# Minibinder design review: Peptidase A2 domain-containing protein

The target was a Peptidase A2 domain-containing protein from Poribacteria bacterium.

Target sequence: MKLQFETKIDGRLFVEKRIIHRSIRLITKTSFHTSGGEWTRPRGAIIDTGSHVSVIPRLIWTETHHSFISDEIEMGIGGKIITGRLGWITLRLHDEETISPPLSVKAHLIDDDSMPLILGFEDVISEVLLVSDFQQSIAYIIFRRGEI

Starting binder: GEELYEFFAEVLDFANNNFTVYFGYDFDSKEEFLDFMLNNVLKDYADDEEVLKFIEFLKKYFEEHPFEDHEEVLEILVEAILKFEEEYLQ

Predicted starting complex, target first:
């Protein structure tokens, strides 16, 4: 399953020092199982190897079929204190031609949309072989438990 | 002042993180995406007079500058900030 490279511009460096600093992110298309039993349209999600647990913005998880594990808690995400709950959701990863099996994912279901849609290690990255070749601008994932 | 420059940084960071997530999926127009950004994520700045002027400028700027993808949105935002600063300083 192919991943996409996407450019980020550091907003603070641009605003404060007029430096255009570009960094690269890995993006996958992700759909969510809804409360109505259907799947959302695939949308971009950031693959973040620096995150233990995925982060799901409020706009997304409120339409997604979910169950809460915790009460309201404060979470340290990206150096910010964010409120939300730990919970279960079901998602699928997509590229232009393929769709992953459904994944049951334990995630931070946050109370607002201040954080991006982030896919972390638990239940997502831990289930795949992740390969990236920045010189060739090629990245992909392989599900380990496919055809064995 | 300082709040305007904080708003510039936050607008760029929002676009970096959220355009690919929401545009074309939850929002079908540039105006809807901009309204989502300003009303739901950046609302703490909306009482500042300079920020309100920039928001009005940015809405018009998006109407005049078509974009199709994430990199184009970032380029347009950078250009809009630079042009607003030039006009604001005069």
């Amino acid at each position: 399953m192919k991943l996409q490279f996407e450019t980020k511009i550091d907003g603070r460096l641009f605003v404060e020092k007029r430096i255009i600093h570009r960094s690269i992110r890995l993006i996958t298309k992700t759909s969510f199982h809804t409360s109505g039993g259907e799947w959302t349209r695939p949308r971009g999600a950031i693959i973040d190897t620096g995150s233990h647990v995925s982060v799901i913005p409020r706009l997304i998880w409120t339409e997604t079929h979910h169950s809460f594990i915790s009460d309201e808690i404060e979470m340290g995400i990206g150096g910010k204190i964010i409120t939300g709950r730990l919970g279960w959701i079901t998602l699928r990863l997509h590229d232009e031609e393929t769709i992953s099996p459904p994944l049951s994912v334990k995630a931070h279901l946050i109370d607002d949309d201040s954080m991006p849609l982030i896919l972390g290690f638990e239940d997502v990255i831990s289930e795949v072989l992740l390969v990236s070749d920045f010189q060739q601008s090629i990245a992909y994932i392989i599900f380990r438990r496919g055809e064995i | 002042g300082e709040e305007l420059y904080e708003f510039f940084a936050e607008v760029l960071d929002f676009a970096n993180n959220n355009f690919t997530v929401y545009f074309g999926y939850d929002f079908d127009s540039k105006e809807e995406f901009l309204d989502f950004m300003l009303n739901n994520v950046l609302k703490d700045y909306a009482d500042d007079e300079e920020v309100l002027k920039f928001i009005e400028f940015l809405k018009k700027y998006f109407e005049e500058h078509p974009f199709e993808d994430h990199e184009e949105v970032l380029e347009i935002l950078v250009e809009a900030i630079l042009k607003f600063e030039e006009e604001y300083l005069q």

All structures and binding effects described here were computed, and none was measured.

## V78->M

Binder V78, in helix 4, rested against target F14. Relative to the starting design, V78->M was predicted to bind better, and it was kept. Methionine held the same contact, while binder N16 gained one with target I9. The longer, flexible side chain may have fitted this hydrophobic patch more closely.

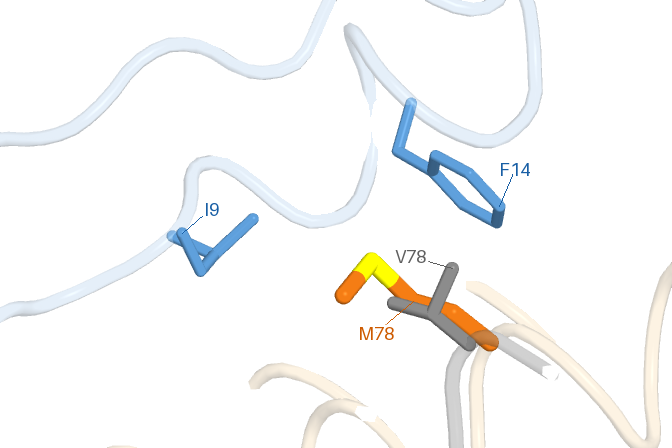
V78->M beside target I9 and F14, with the old side chain gray, the new one orange and target residues blue. These views use one predicted model apiece and draw its polar contacts as dashes; the text goes by what most predictions agree on, which may be fewer bonds.

## N16->Q and L82->I

Binder N16, in helix 1, touched target K8 and I9 and hydrogen-bonded to R25 and the I9 backbone. Binder L82, in helix 4, lay against target F14 and R18. This candidate's predicted binding was stronger than that of the best design so far, and both mutations stayed.

Q16 preserved the hydrogen bonds, I82 still met target F14, and binder M78 now reached target I9. Adjusted packing may have helped, though neither mutation could be credited alone.

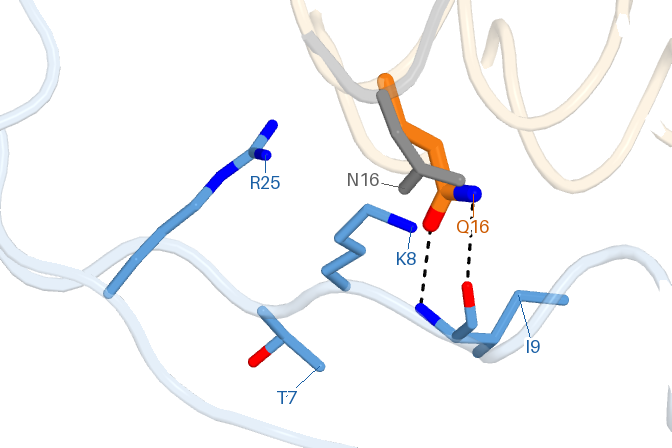
N16->Q with target T7, K8, I9 and R25.

## Y5->F and V21->A

In helix 1, binder Y5 contacted target V15, and binder V21 contacted target L117. The pair was predicted to favor complex formation and was carried forward. F5 stayed on V15, while A21 made a backbone hydrogen bond to target R43. A smaller side chain perhaps let the helix end settle, although binder H70 lost its contacts with target E6 and T7.

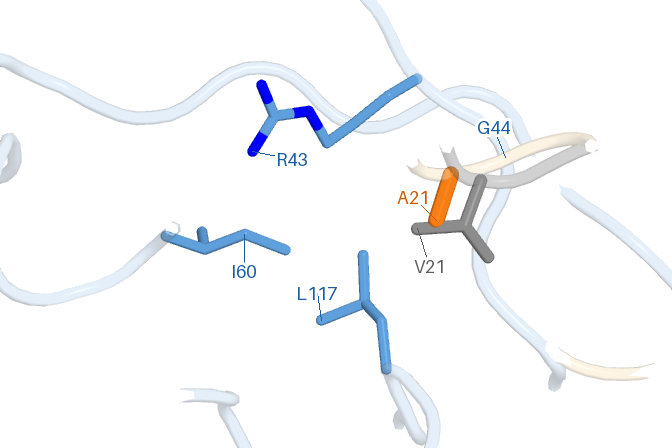
V21->A with target R43, G44, I60 and L117.

## F8->M, T20->S, D69->T and V73->L

In helix 1, binder F8 touched target V15, and T20 shared a backbone hydrogen bond with target G44. Binder D69, in a loop, and V73, in helix 4, had no lasting target contact. Relative to the best design so far, this candidate was expected to bind better, and all four mutations were adopted.

M8 and S20 retained the old contacts, and S20 added a hydrogen bond to target E6. Binder A9 now met target G11 and V15, and binder D13 bonded to the G11 backbone. Helix 1 may have seated better, but no mutation was isolated.

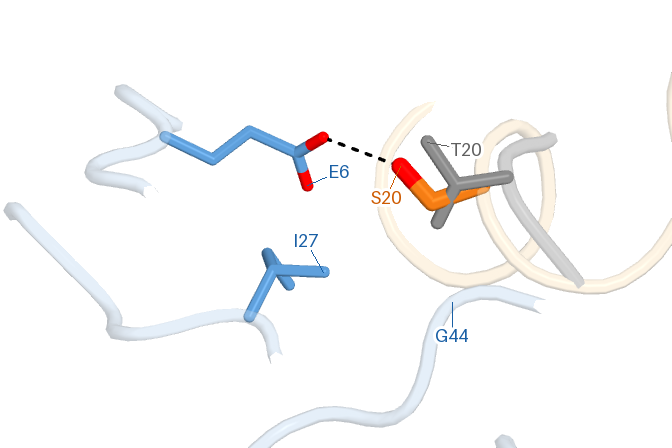
T20->S with target E6, I27 and G44.

## F36->M and I81->L

Binder F36, in helix 2, leaned on target D113, and I81, in helix 4, on target F14. Modelled binding was weaker than that of the best design so far, so both mutations were dropped. L81 still touched F14, but M36 had no stable partner, and binder A21 lost a contact with target L117. The rigid ring at position 36 may have supported that side of the interface.

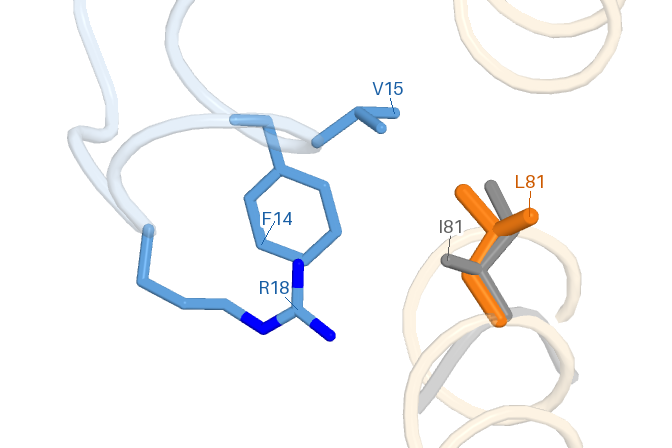
I81->L with target F14, V15 and R18.

## A46->P and L74->V

Binder A46 sat in a loop without persistent target contact, while L74, in helix 4, touched target I9. Together the mutations were computed to favor complex formation, and they were retained. V74 only grazed I9, which binder Q16 now packed against, and P46 stayed off the interface. Valine may have made room, or proline may have stiffened the loop.

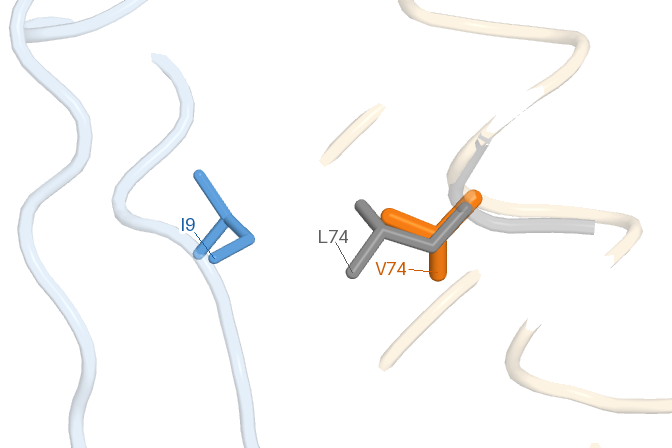
L74->V with target I9.

## F14->I and E85->S

The binder's own F14, in helix 1, contacted target S114, and E85, in helix 4, formed a salt bridge with target R18. Relative to the best design so far, the candidate was predicted to bind far worse and was discarded.

Both new residues scarcely reached those partners, and binder A21, G24 and Y25 lost hydrogen bonds along target R41 to R43. Removing the charge pair and the aromatic ring could each have contributed.

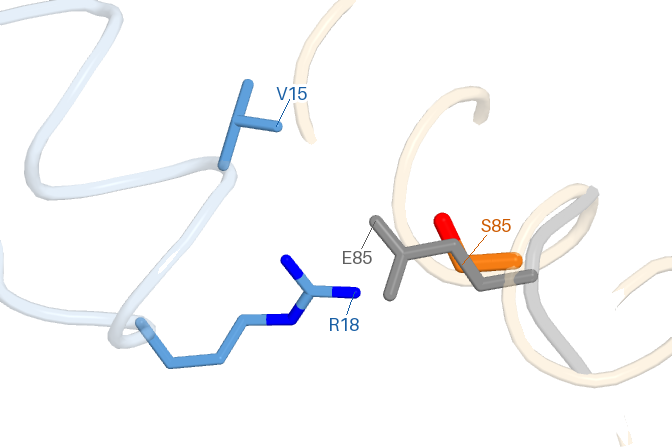
E85->S with target V15 and R18.

## A21->N

Binder A21 touched target L117 and bonded through its backbone to target R43. The variant's computed binding was weaker than that of the best design so far, so alanine remained. N21 made new hydrogen bonds to target R41 and G44, but binder S20 lost its bonds to target E6 and G44, and binder G24 its bond to R41. The larger polar residue apparently competed with its neighbors.

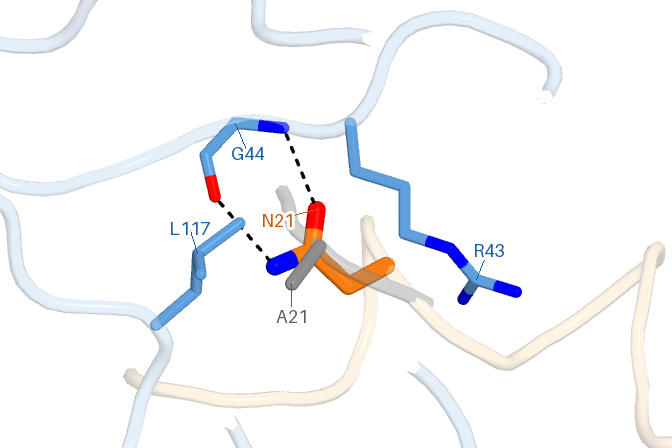
A21->N with target R43, G44 and L117.

## Q16->S and N17->D

Binder Q16 lay against target K8 and I9 and bonded to the I9 backbone. Its neighbor N17 touched target K8 and P116 and hydrogen-bonded to R25. The pair was predicted to disfavor complex formation and was set aside.

D17 gained salt bridges with target K8 and R25, while S16 kept the backbone bond but lost its I9 packing. The new charge pairs may not have repaid that loss and the cost of stripping water from aspartate.

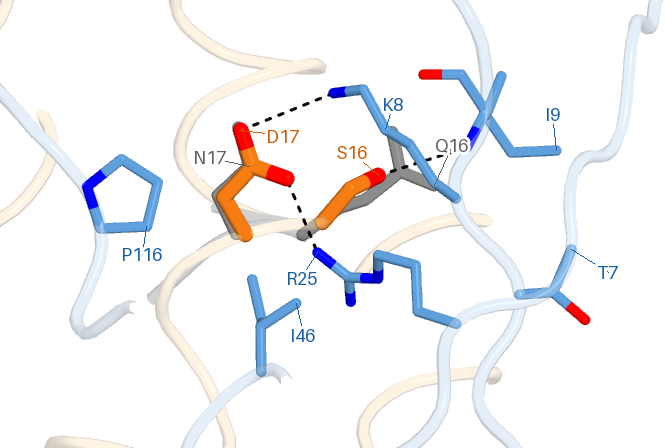
Q16->S and N17->D with target K8, I9, R25 and P116.

## Q16->F

Here binder Q16, with its packing against target K8 and I9 and its bond to the I9 backbone, changed alone. Relative to the best design so far, Q16->F was expected to bind far worse and was rejected. The ring touched both residues but could not supply the hydrogen bond, and binder N17, Y25 and H70 also lost contacts. This site probably needed a polar donor and tolerated aromatic bulk poorly.

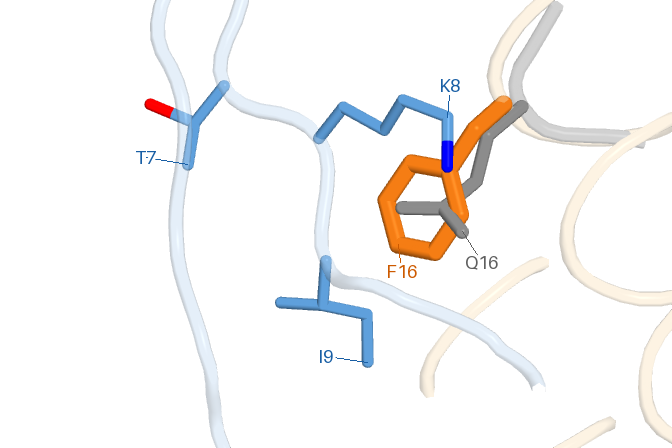
Q16->F with target T7, K8 and I9.

## Q16->S and H70->K

Binder Q16 engaged target K8 and I9, while H70, in helix 4, rested on target E6. Predicted binding was weaker than that of the best design so far, and neither mutation stayed. K70 added a salt bridge to E6 and a hydrogen bond to the target T7 backbone, but S16 again lacked I9 packing. Both serine candidates fell behind despite new salt bridges, suggesting that glutamine's reach mattered.

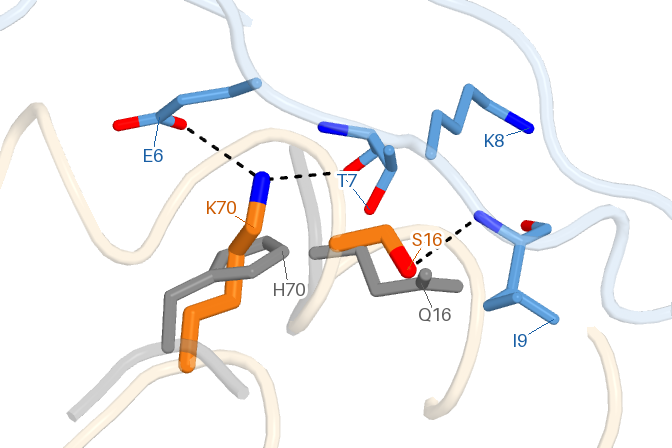
Q16->S and H70->K with target E6, T7, K8 and I9.

## M8->L, D13->V, F36->I and E85->D

Binder M8 touched target V15, and D13, also in helix 1, paired with target K8 and bonded to the G11 backbone. Binder F36 met target D113, and E85 paired with target R18. The combination was computed to strongly disfavor complex formation and was dropped.

L8 and D85 preserved their interactions, I36 shifted to target L59, and V13 had no lasting contact. Losing aspartate's polar interactions was a plausible cause, though inseparable from the other changes.

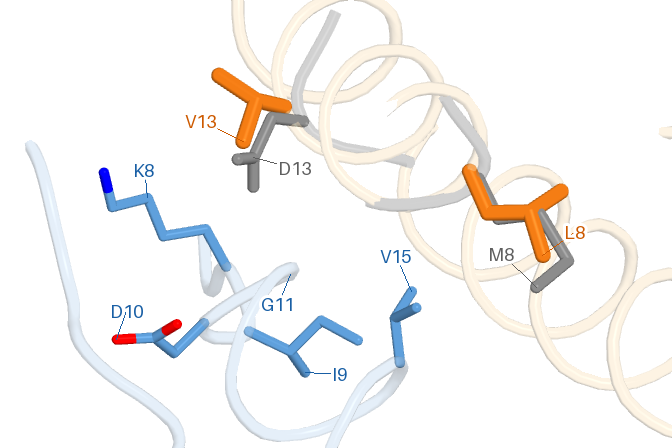
D13->V and M8->L with target K8, G11 and V15.

## M8->R and D26->I

Binder M8 lay on target V15, while loop residue D26 formed a salt bridge with target R43 and touched L59. Relative to the best design so far, the candidate was predicted to bind about the same and was not adopted. R8 still met V15, and I26 packed against R43 and L59. A new salt bridge between binder E6 and target R12 may have offset the lost one.

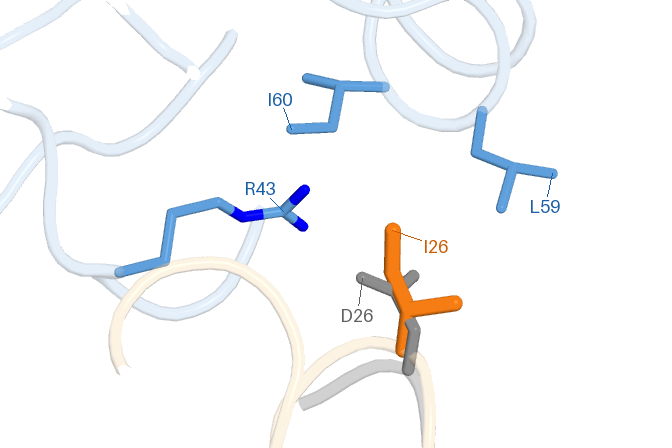
D26->I with target R43, L59 and I60.

## A9->Y and N18->H

In helix 1, binder A9 contacted target G11, R12 and V15, while N18 only brushed target M115 and P116. Modelled binding was on par with that of the best design so far, which stayed unchanged. Y9 kept alanine's partners, and H18 hydrogen-bonded to the backbones of target D113 and M115. The contacts did not explain why these additions brought no gain.

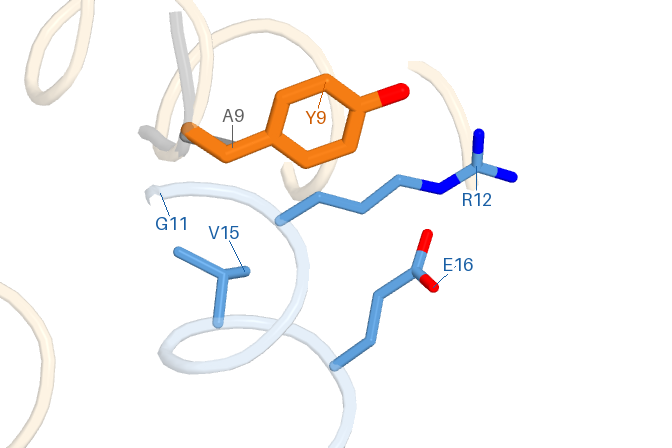
A9->Y with target G11, R12, V15 and E16.

## G1->H and A9->G

Binder G1, at the chain's start, had no stable target contact, and A9 sat against target G11, R12 and V15. The pair was predicted to leave complex formation essentially unaffected and was not kept. H1 found no partner, and G9 made only marginal contact. With tyrosine also tolerated, side-chain packing at position 9 seemed to contribute little.

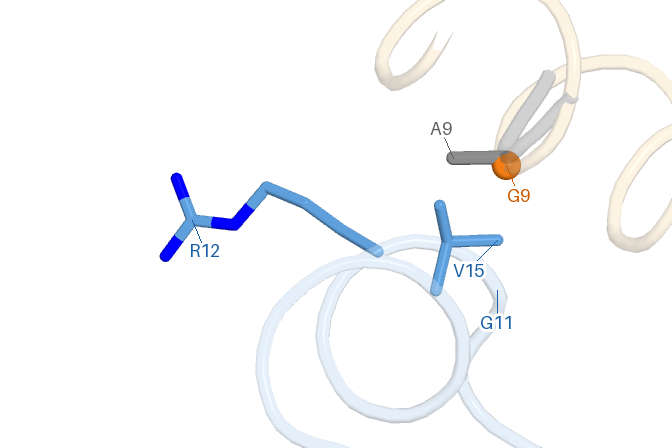
A9->G with target G11, R12 and V15.

## L12->I, Y25->F, N40->Q and V74->I

Binder L12, in helix 1, touched target G11 and F14. Binder loop residue Y25 lay along target R41 to R43, hydrogen-bonding to K29 and the P42 backbone. Binder N40, in helix 2, met target D113, and V74 grazed target I9. Relative to the best design so far, this candidate was expected to bind worse and was discarded.

Both isoleucines packed against target I9 and Q40 kept its contact, but F25 lost the hydrogen bonds, and binder D13 lost its salt bridge with target K8. Extra hydrophobic contact apparently failed to replace these polar interactions.

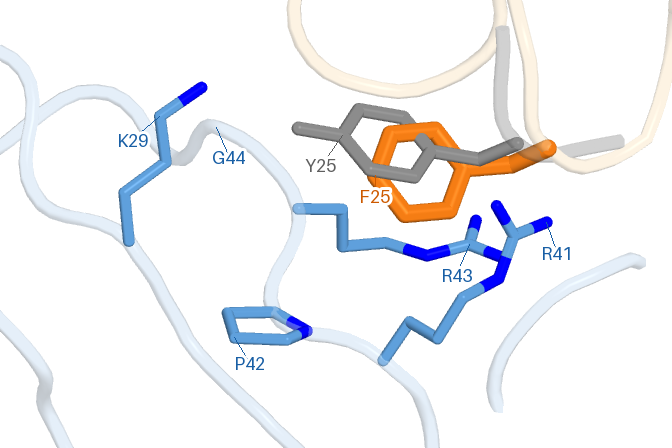
Y25->F with target K29, R41, P42 and R43.

## Final design

The best design overall carried Y5->F, F8->M, N16->Q, T20->S, V21->A, A46->P, D69->T, V73->L, L74->V, V78->M and L82->I. It was predicted to bind far better than the start, with a confidently modelled interface.

Final sequence: GEELFEFMAEVLDFAQNNFSAYFGYDFDSKEEFLDFMLNNVLKDYPDDEEVLKFIEFLKKYFEEHPFETHEELVEILMEAIIKFEEEYLQ

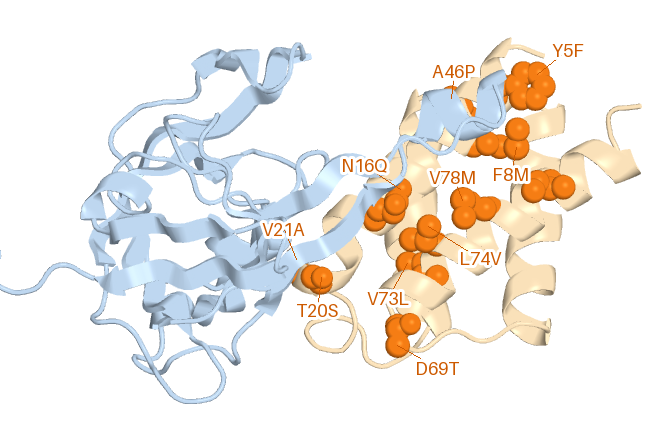
The final complex, with the target pale blue, the binder pale orange and side chains that differ from the start as orange spheres.

## What the predictions favored

Binder helix 1 carried much of the interface. The predictions favored glutamine at position 16, bonding to the target I9 backbone, and small residues at 20 and 21 near target R43 and G44. In helix 4 they favored hydrophobic side chains around target F14, with methionine at 78 accompanied by isoleucines at 81 and 82.

Less certain evidence from combined mutations supported keeping binder D13 for target K8, binder E85 for target R18, the hydroxyl of binder Y25 for target K29, and aromatic rings at binder positions 14 and 36. Positions 8 and 9 appeared tolerant. The predictions argued against phenylalanine or serine at 16, asparagine at 21, and new contacts gained at the expense of existing hydrogen bonds to the target backbone.